# Antibody Fv design against a DUF1330 domain-containing protein

The target was a DUF1330 domain-containing protein from a Gammaproteobacteria bacterium.

Target sequence (residues cited without a prefix): MSAYIICDVQVKDRDYLQQYLDLSVHTLKPYGGQFLAQAGDLEIIEGDWKPGVLVIAEFPSMGKARAWYESVEYSKALKVKPLALSRNMILVDGVHRHQPP

Starting Fv (heavy chain H: and light chain L:, each numbered sequentially): VH: EVQLVESGGGLVQPGGSLRLSCAASGFIDNFYVMSWVRQAPGKGLEWVSVIWPFGEIDYADSVKGRFTISRHNSKNTLYLQMNSLRAEDTAVYYCARLQKEIFVWGQGTTVTVSS VL: DIVMTQSPSFLSASVGDRVTITCRASQGISNKFAWYQQKPGKAPKLLIYAASKLQSGVPSRFSGSGSGTEFTLTISSLQPEDFATYYCQQQSLSSPFTFGQGTKLEIK

All structures and binding effects described here were predicted by computation, and none was measured experimentally.

## CDR-H1 and CDR-H2

Round 1 introduced H:F31→Y in CDR-H1, where the phenylalanine rested against target residues L21, V25, F35 and Q38. Predicted binding was reduced, and the starting design remained the parent sequence. The tyrosine kept the other contacts but lost F35. Its hydroxyl was probably a poor match for this largely nonpolar surface, since burying a polar group is costly without a hydrogen-bond partner.

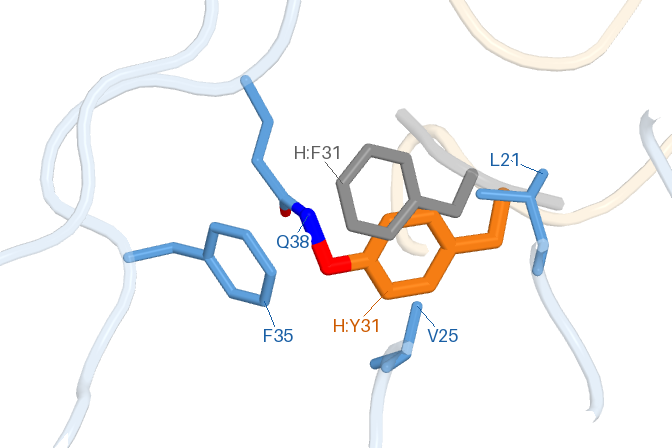
H:F31→Y with target L21, V25, F35 and Q38; in the close-ups, the old side chain is gray, the new one orange and target residues blue. The close-ups each come from a single predicted structure, whose polar contacts are dashed; only those that persist from model to model count as bonds in the text.

In round 2, H:W52→Y replaced a CDR-H2 tryptophan that lay against R14 in a target helix. The modelled interface improved, and the mutation entered the parent sequence. Tyrosine maintained the R14 contact, while the light chain gained a contact from L:K32 and a hydrogen bond from L:S92, both to D15. The smaller ring may have let the light chain settle closer while still offering arginine an aromatic surface.

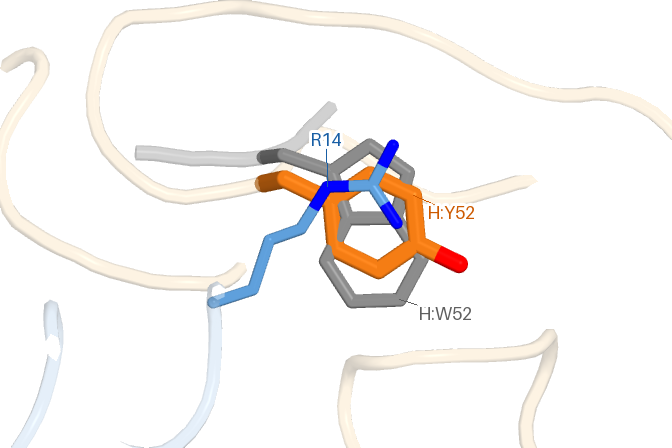
H:W52→Y with target R14.

Round 3 tested H:I28→L at a CDR-H1 position with no persistent target contact. The mutation was predicted to be neutral and was not retained. Leucine also stayed clear of the target, so this exchange of similar side chains probably had little to act on.

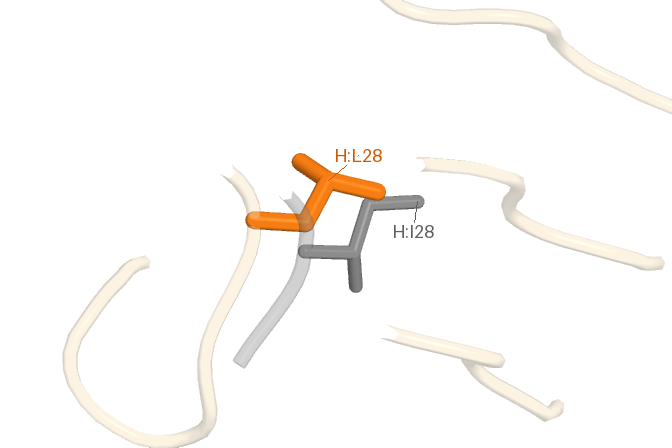
H:I28→L, with no target residue near enough to be drawn.

## CDR-L3 and the CDR-H1 contacts around Q18 and Q38

Round 4 combined H:V33→T/L:S94→N. The valine in CDR-H1 only grazed Q18, and the serine in CDR-L3 had marginal contact with R14 and D15. The predicted effect was positive, and both mutations joined the parent sequence. H:T33 remained at the fringe of Q18, whereas L:N94 formed hydrogen bonds to D13, D15 and the backbone of R14. The amide, which can both donate and accept hydrogen bonds, was a plausible source of the gain, but neither mutation was tested alone.

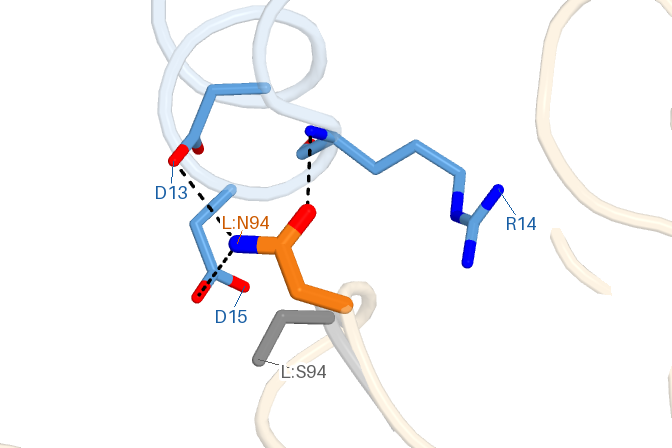
L:S94→N with target D13, R14 and D15.

Round 5 made the substitution L:L93→I. This CDR-L3 leucine hydrogen-bonded through its backbone to R14 and D15, and it also nestled against R14, D15 and Q18. The modelled interface deteriorated, so leucine was kept. Isoleucine preserved the backbone bonds but no longer reached Q18, and H:F54 lost contact with V9. Moving the branch closer to the backbone may have spoiled the fit against the helix.

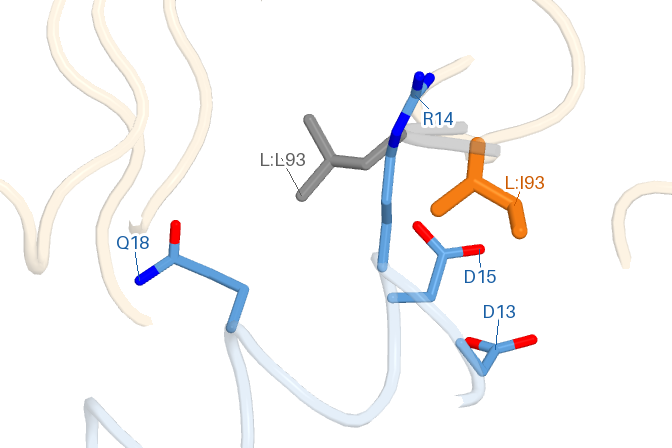
L:L93→I with target D13, R14, D15 and Q18.

In round 6, H:D29→F altered a CDR-H1 aspartate that leaned on Q38 in a target strand. The mutation was predicted to be deleterious and was discarded. Phenylalanine found no lasting contact, and neighbouring H:N30 lost its hydrogen bond to the Q38 backbone, although the H:F31 backbone gained one to Q18. The bulky ring probably disturbed the way this loop met the strand.

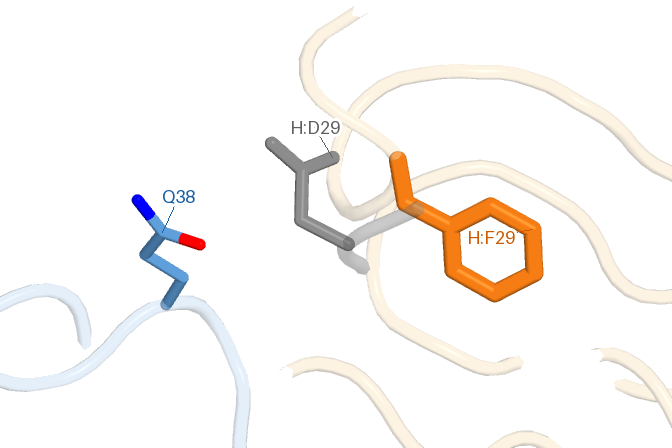
H:D29→F with target Q38.

Round 7 applied L:N94→Q to the asparagine that bonded with D13, D15 and the R14 backbone. Predicted binding was reduced, and the parent sequence stood. Glutamine lost these hydrogen bonds and merely brushed R14 and D15. Because both residues carry an amide, the extra methylene most likely put that group out of register with its partners.

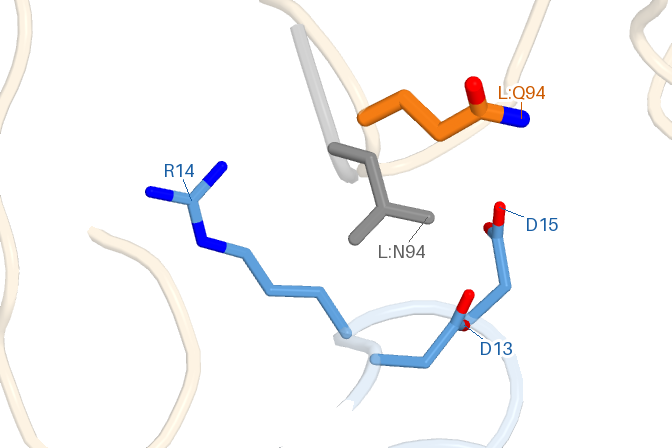
L:N94→Q with target D13, R14 and D15.

Round 8 examined H:N30→I in CDR-H1, where asparagine contacted Q38 and hydrogen-bonded to the backbone of Q38 and A39. The predicted effect was strongly negative, and the mutation was dropped. Isoleucine made no sustained contact, and H:D29 also came away from Q38. A hydrocarbon side chain cannot hydrogen-bond to exposed backbone, which suggested that the asparagine had anchored this part of the loop.

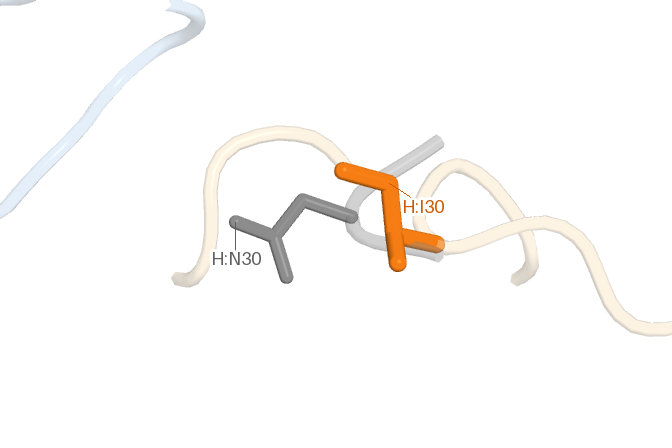
H:N30→I, with the old binder superposed on the new pose and no target residue near enough to be drawn.

Round 9 introduced L:L93→H in place of the leucine lying against R14, D15 and Q18. The modelled interface deteriorated, and histidine was not adopted. It nevertheless preserved the contacts of leucine and added a hydrogen bond to D15, while H:N30 gained contact with A39 and H:F31 with V55. These contacts did not explain the outcome.

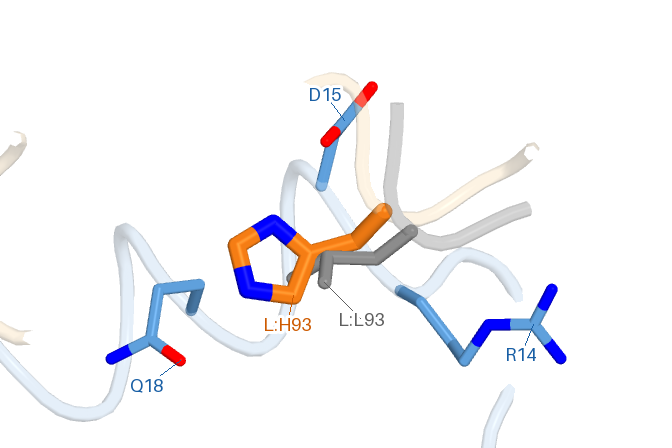
L:L93→H with target R14, D15 and Q18.

In round 10, the same leucine, with its contacts to R14, D15 and Q18, underwent L:L93→F. Predicted binding was greatly reduced, leaving the parent sequence as it was. The backbone hydrogen bonds survived, but the phenylalanine side chain met only D15. A large, rigid ring apparently could not follow the helix surface as leucine did, so hydrophobicity alone seemed insufficient.

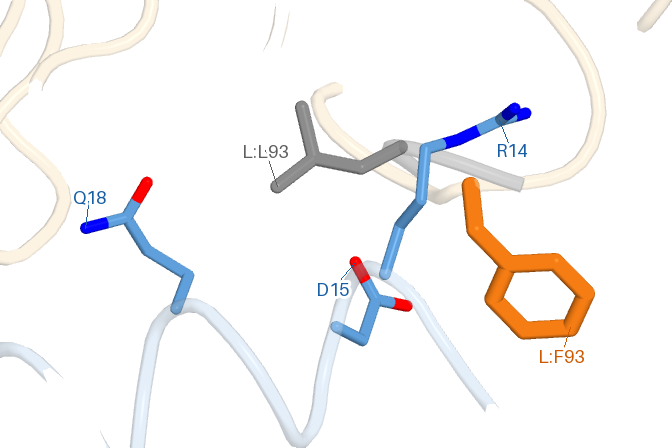
L:L93→F with target R14, D15 and Q18.

## CDR-H3 and CDR-H2 along the helical face

Round 11 tested H:K100→N at a CDR-H3 lysine that had no stable contact with the target. The mutation was predicted to be beneficial and was carried forward. H:N100 settled against D22 and hydrogen-bonded to it through its own backbone. Q18 gained hydrogen bonds from the H:F31 backbone and from both the backbone and side chain of H:T33, although H:F54 lost V9. The shorter residue may have allowed the heavy chain to sit closer to the helix. Despite its complementary charge, lysine had formed no salt bridge with D22.

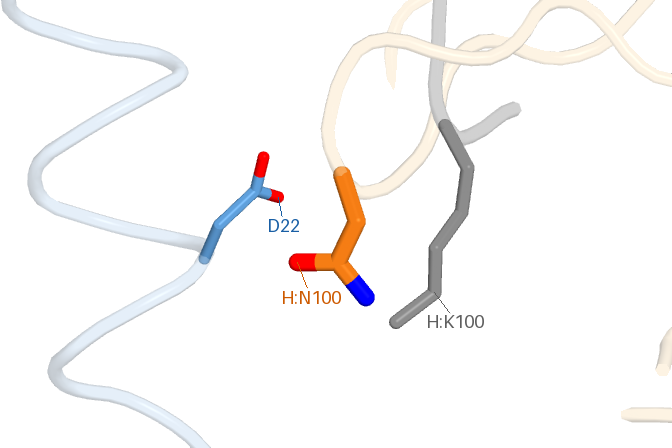
H:K100→N with target D22.

Round 12 made the change H:E56→D in CDR-H2, where glutamate formed a salt bridge with R14. Predicted binding was essentially unchanged, and glutamate stayed in the parent sequence. Aspartate formed the same bridge, probably because the long, flexible arginine could reach either carboxylate.

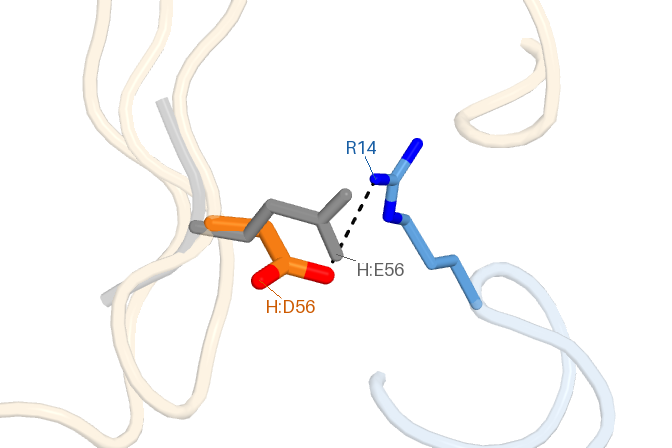
H:E56→D with target R14.

In round 13, H:L98→F replaced a CDR-H3 leucine that only skimmed Q18. The predicted effect was neutral, and the mutation was not taken forward. Phenylalanine made fuller contact with Q18, but H:F54 lost its contact with L21. The gain and the loss may have offset each other.

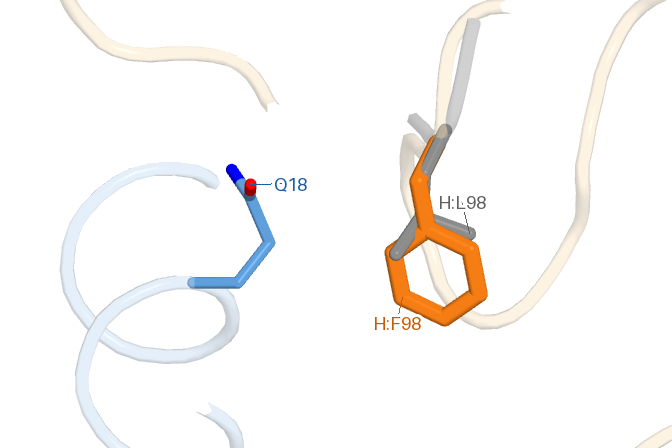
H:L98→F with target Q18.

## The polar contacts and the nonpolar patch beside the helix

Round 14 paired H:N30→G/L:S92→D. The asparagine contacted Q38 and bonded to its backbone, while the CDR-L3 serine hydrogen-bonded to D15. The modelled interface deteriorated sharply, and neither mutation was kept. Glycine had only slight contact with V25 and Q38. L:D92 placed a negative charge beside D15, and L:N94 lost its bond to that residue. Both the missing amide and charge repulsion could have contributed, and their shares could not be separated.

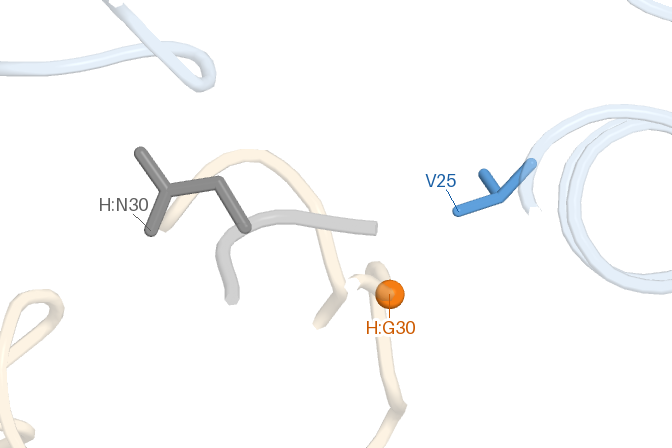
H:N30→G with target V25, showing the old binder superposed on the new pose.

Round 15 combined H:T33→H/H:Y52→E. The threonine bonded to Q18 through its backbone and side chain, and the tyrosine lay against R14. The pair was predicted to be strongly deleterious and was rejected. Histidine made only a glancing contact with Q18, and glutamate touched R14 without forming a salt bridge. In addition, H:F31 lost its backbone bond to Q18, and H:P53 parted from L17 and L21. Crowding near Q18, removal of the aromatic ring, or both may have displaced the loops from the helix.

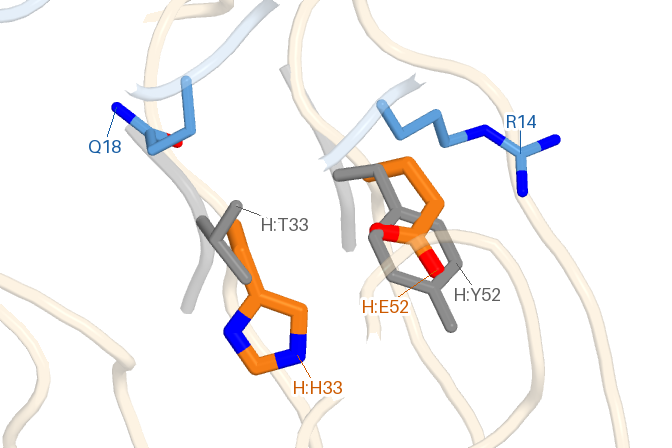
H:T33→H/H:Y52→E with target R14 and Q18.

Round 16 introduced L:L93→Y at the leucine that contacted R14, D15 and Q18 and made backbone bonds to R14 and D15. The predicted effect was strongly negative, so the parent sequence was retained. Tyrosine still touched the same residues but lost the backbone bond to D15. The backbone bonds from H:T33 to Q18 and from H:N100 to D22 also disappeared. As with phenylalanine, the ring was probably too bulky, and here it seemed to unsettle the heavy chain as well.

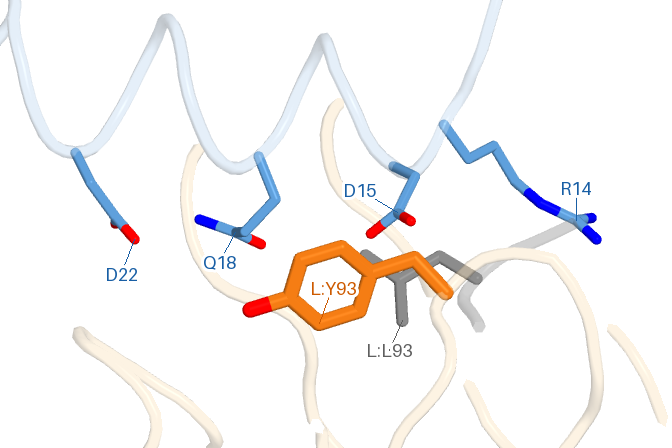
L:L93→Y with target R14, D15, Q18 and D22.

In round 17, H:F54→W enlarged a CDR-H2 residue seated among V11, L17, L21, A39, V53 and V55, a nonpolar patch between helix and strands. Predicted binding was reduced, and phenylalanine was kept. Tryptophan touched R14, L17, L21 and V53 but lost V11, A39 and V55. H:D58 gained a salt bridge with R14, while H:P53 lost L17 and H:T33 lost its backbone bond to Q18. The indole was probably too large to sit as deeply as the phenyl ring.

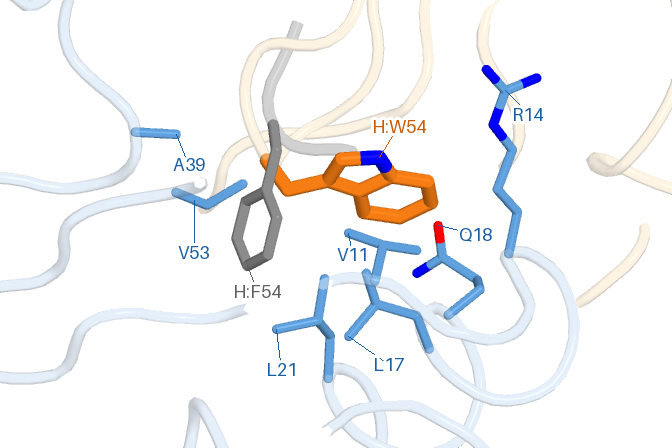
H:F54→W with target V11, R14, L17, Q18, L21, A39 and V53.

Round 18 applied L:L93→K to the leucine resting on R14, D15 and Q18. The mutation was predicted to be deleterious and was not retained. Lysine kept the backbone bonds and formed a salt bridge with D13, but it no longer lay against R14 or Q18. L:S92 lost its hydrogen bond to D15, and L:N94 lost those to D13 and D15. The new charge pair apparently displaced a more useful polar network.

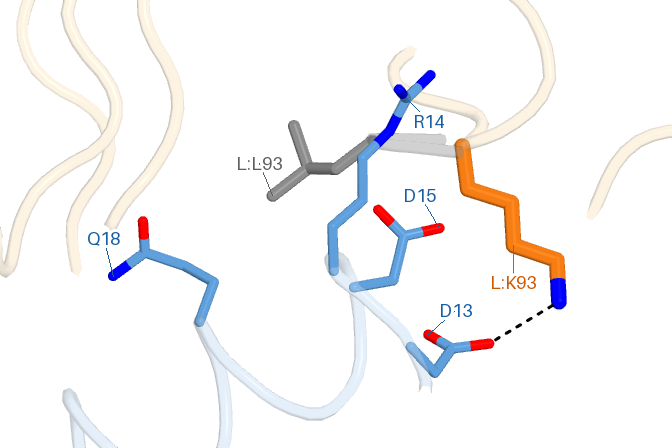
L:L93→K with target D13, R14, D15 and Q18.

## The complete interface

The best design was the parent sequence established in round 11, carrying H:V33→T/H:W52→Y/H:K100→N/L:S94→N. Its predicted binding was greatly improved over the starting design, and its interface was modelled with confidence.

Final Fv: VH: EVQLVESGGGLVQPGGSLRLSCAASGFIDNFYTMSWVRQAPGKGLEWVSVIYPFGEIDYADSVKGRFTISRHNSKNTLYLQMNSLRAEDTAVYYCARLQNEIFVWGQGTTVTVSS VL: DIVMTQSPSFLSASVGDRVTITCRASQGISNKFAWYQQKPGKAPKLLIYAASKLQSGVPSRFSGSGSGTEFTLTISSLQPEDFATYYCQQQSLNSPFTFGQGTKLEIK

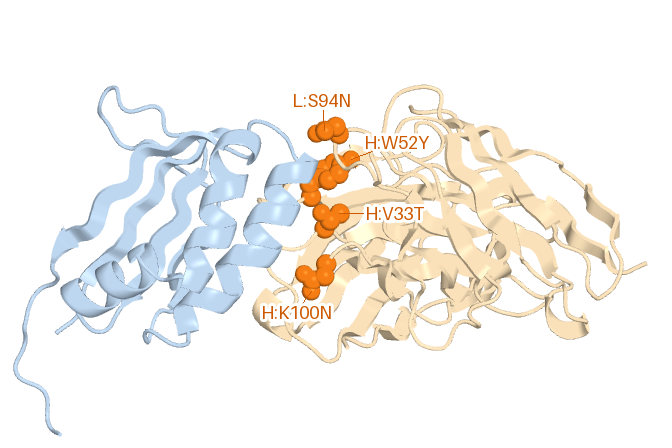
The whole final complex, with the target in pale blue, the binder in pale orange and side chains that differ from the start as orange spheres.

The predictions favored phenylalanine at both H:31 and H:54 for the target's nonpolar surface. H:F31 covered L21, V25, F35 and V55, while H:F54 sat among V11, L17, L21, A39, V53 and V55, with H:P53 alongside. A hydroxyl at H:31 or a larger ring at H:54 was disfavored.

Around this surface, the models favored compact polar side chains: H:N30 at the Q38 backbone with H:D29 beside it, H:N100 at D22, and L:N94 at D13, R14 and D15. H:T33 and L:S92 supplied hydrogen bonds to Q18 and D15, respectively, although neither position was varied alone. At R14, tyrosine was preferred to tryptophan at H:52, and either acidic residue served at H:56. At L:93, leucine was favored over every alternative tested, particularly phenylalanine and tyrosine.

The predictions argued against hydrophobic replacements at H:29 and H:30, a longer amide at L:94 and, less certainly, an acidic residue next to D15. An added hydrogen bond or salt bridge did not by itself ensure better predicted binding; the favored side chains were those that fitted while leaving the neighbouring hydrogen bonds in place.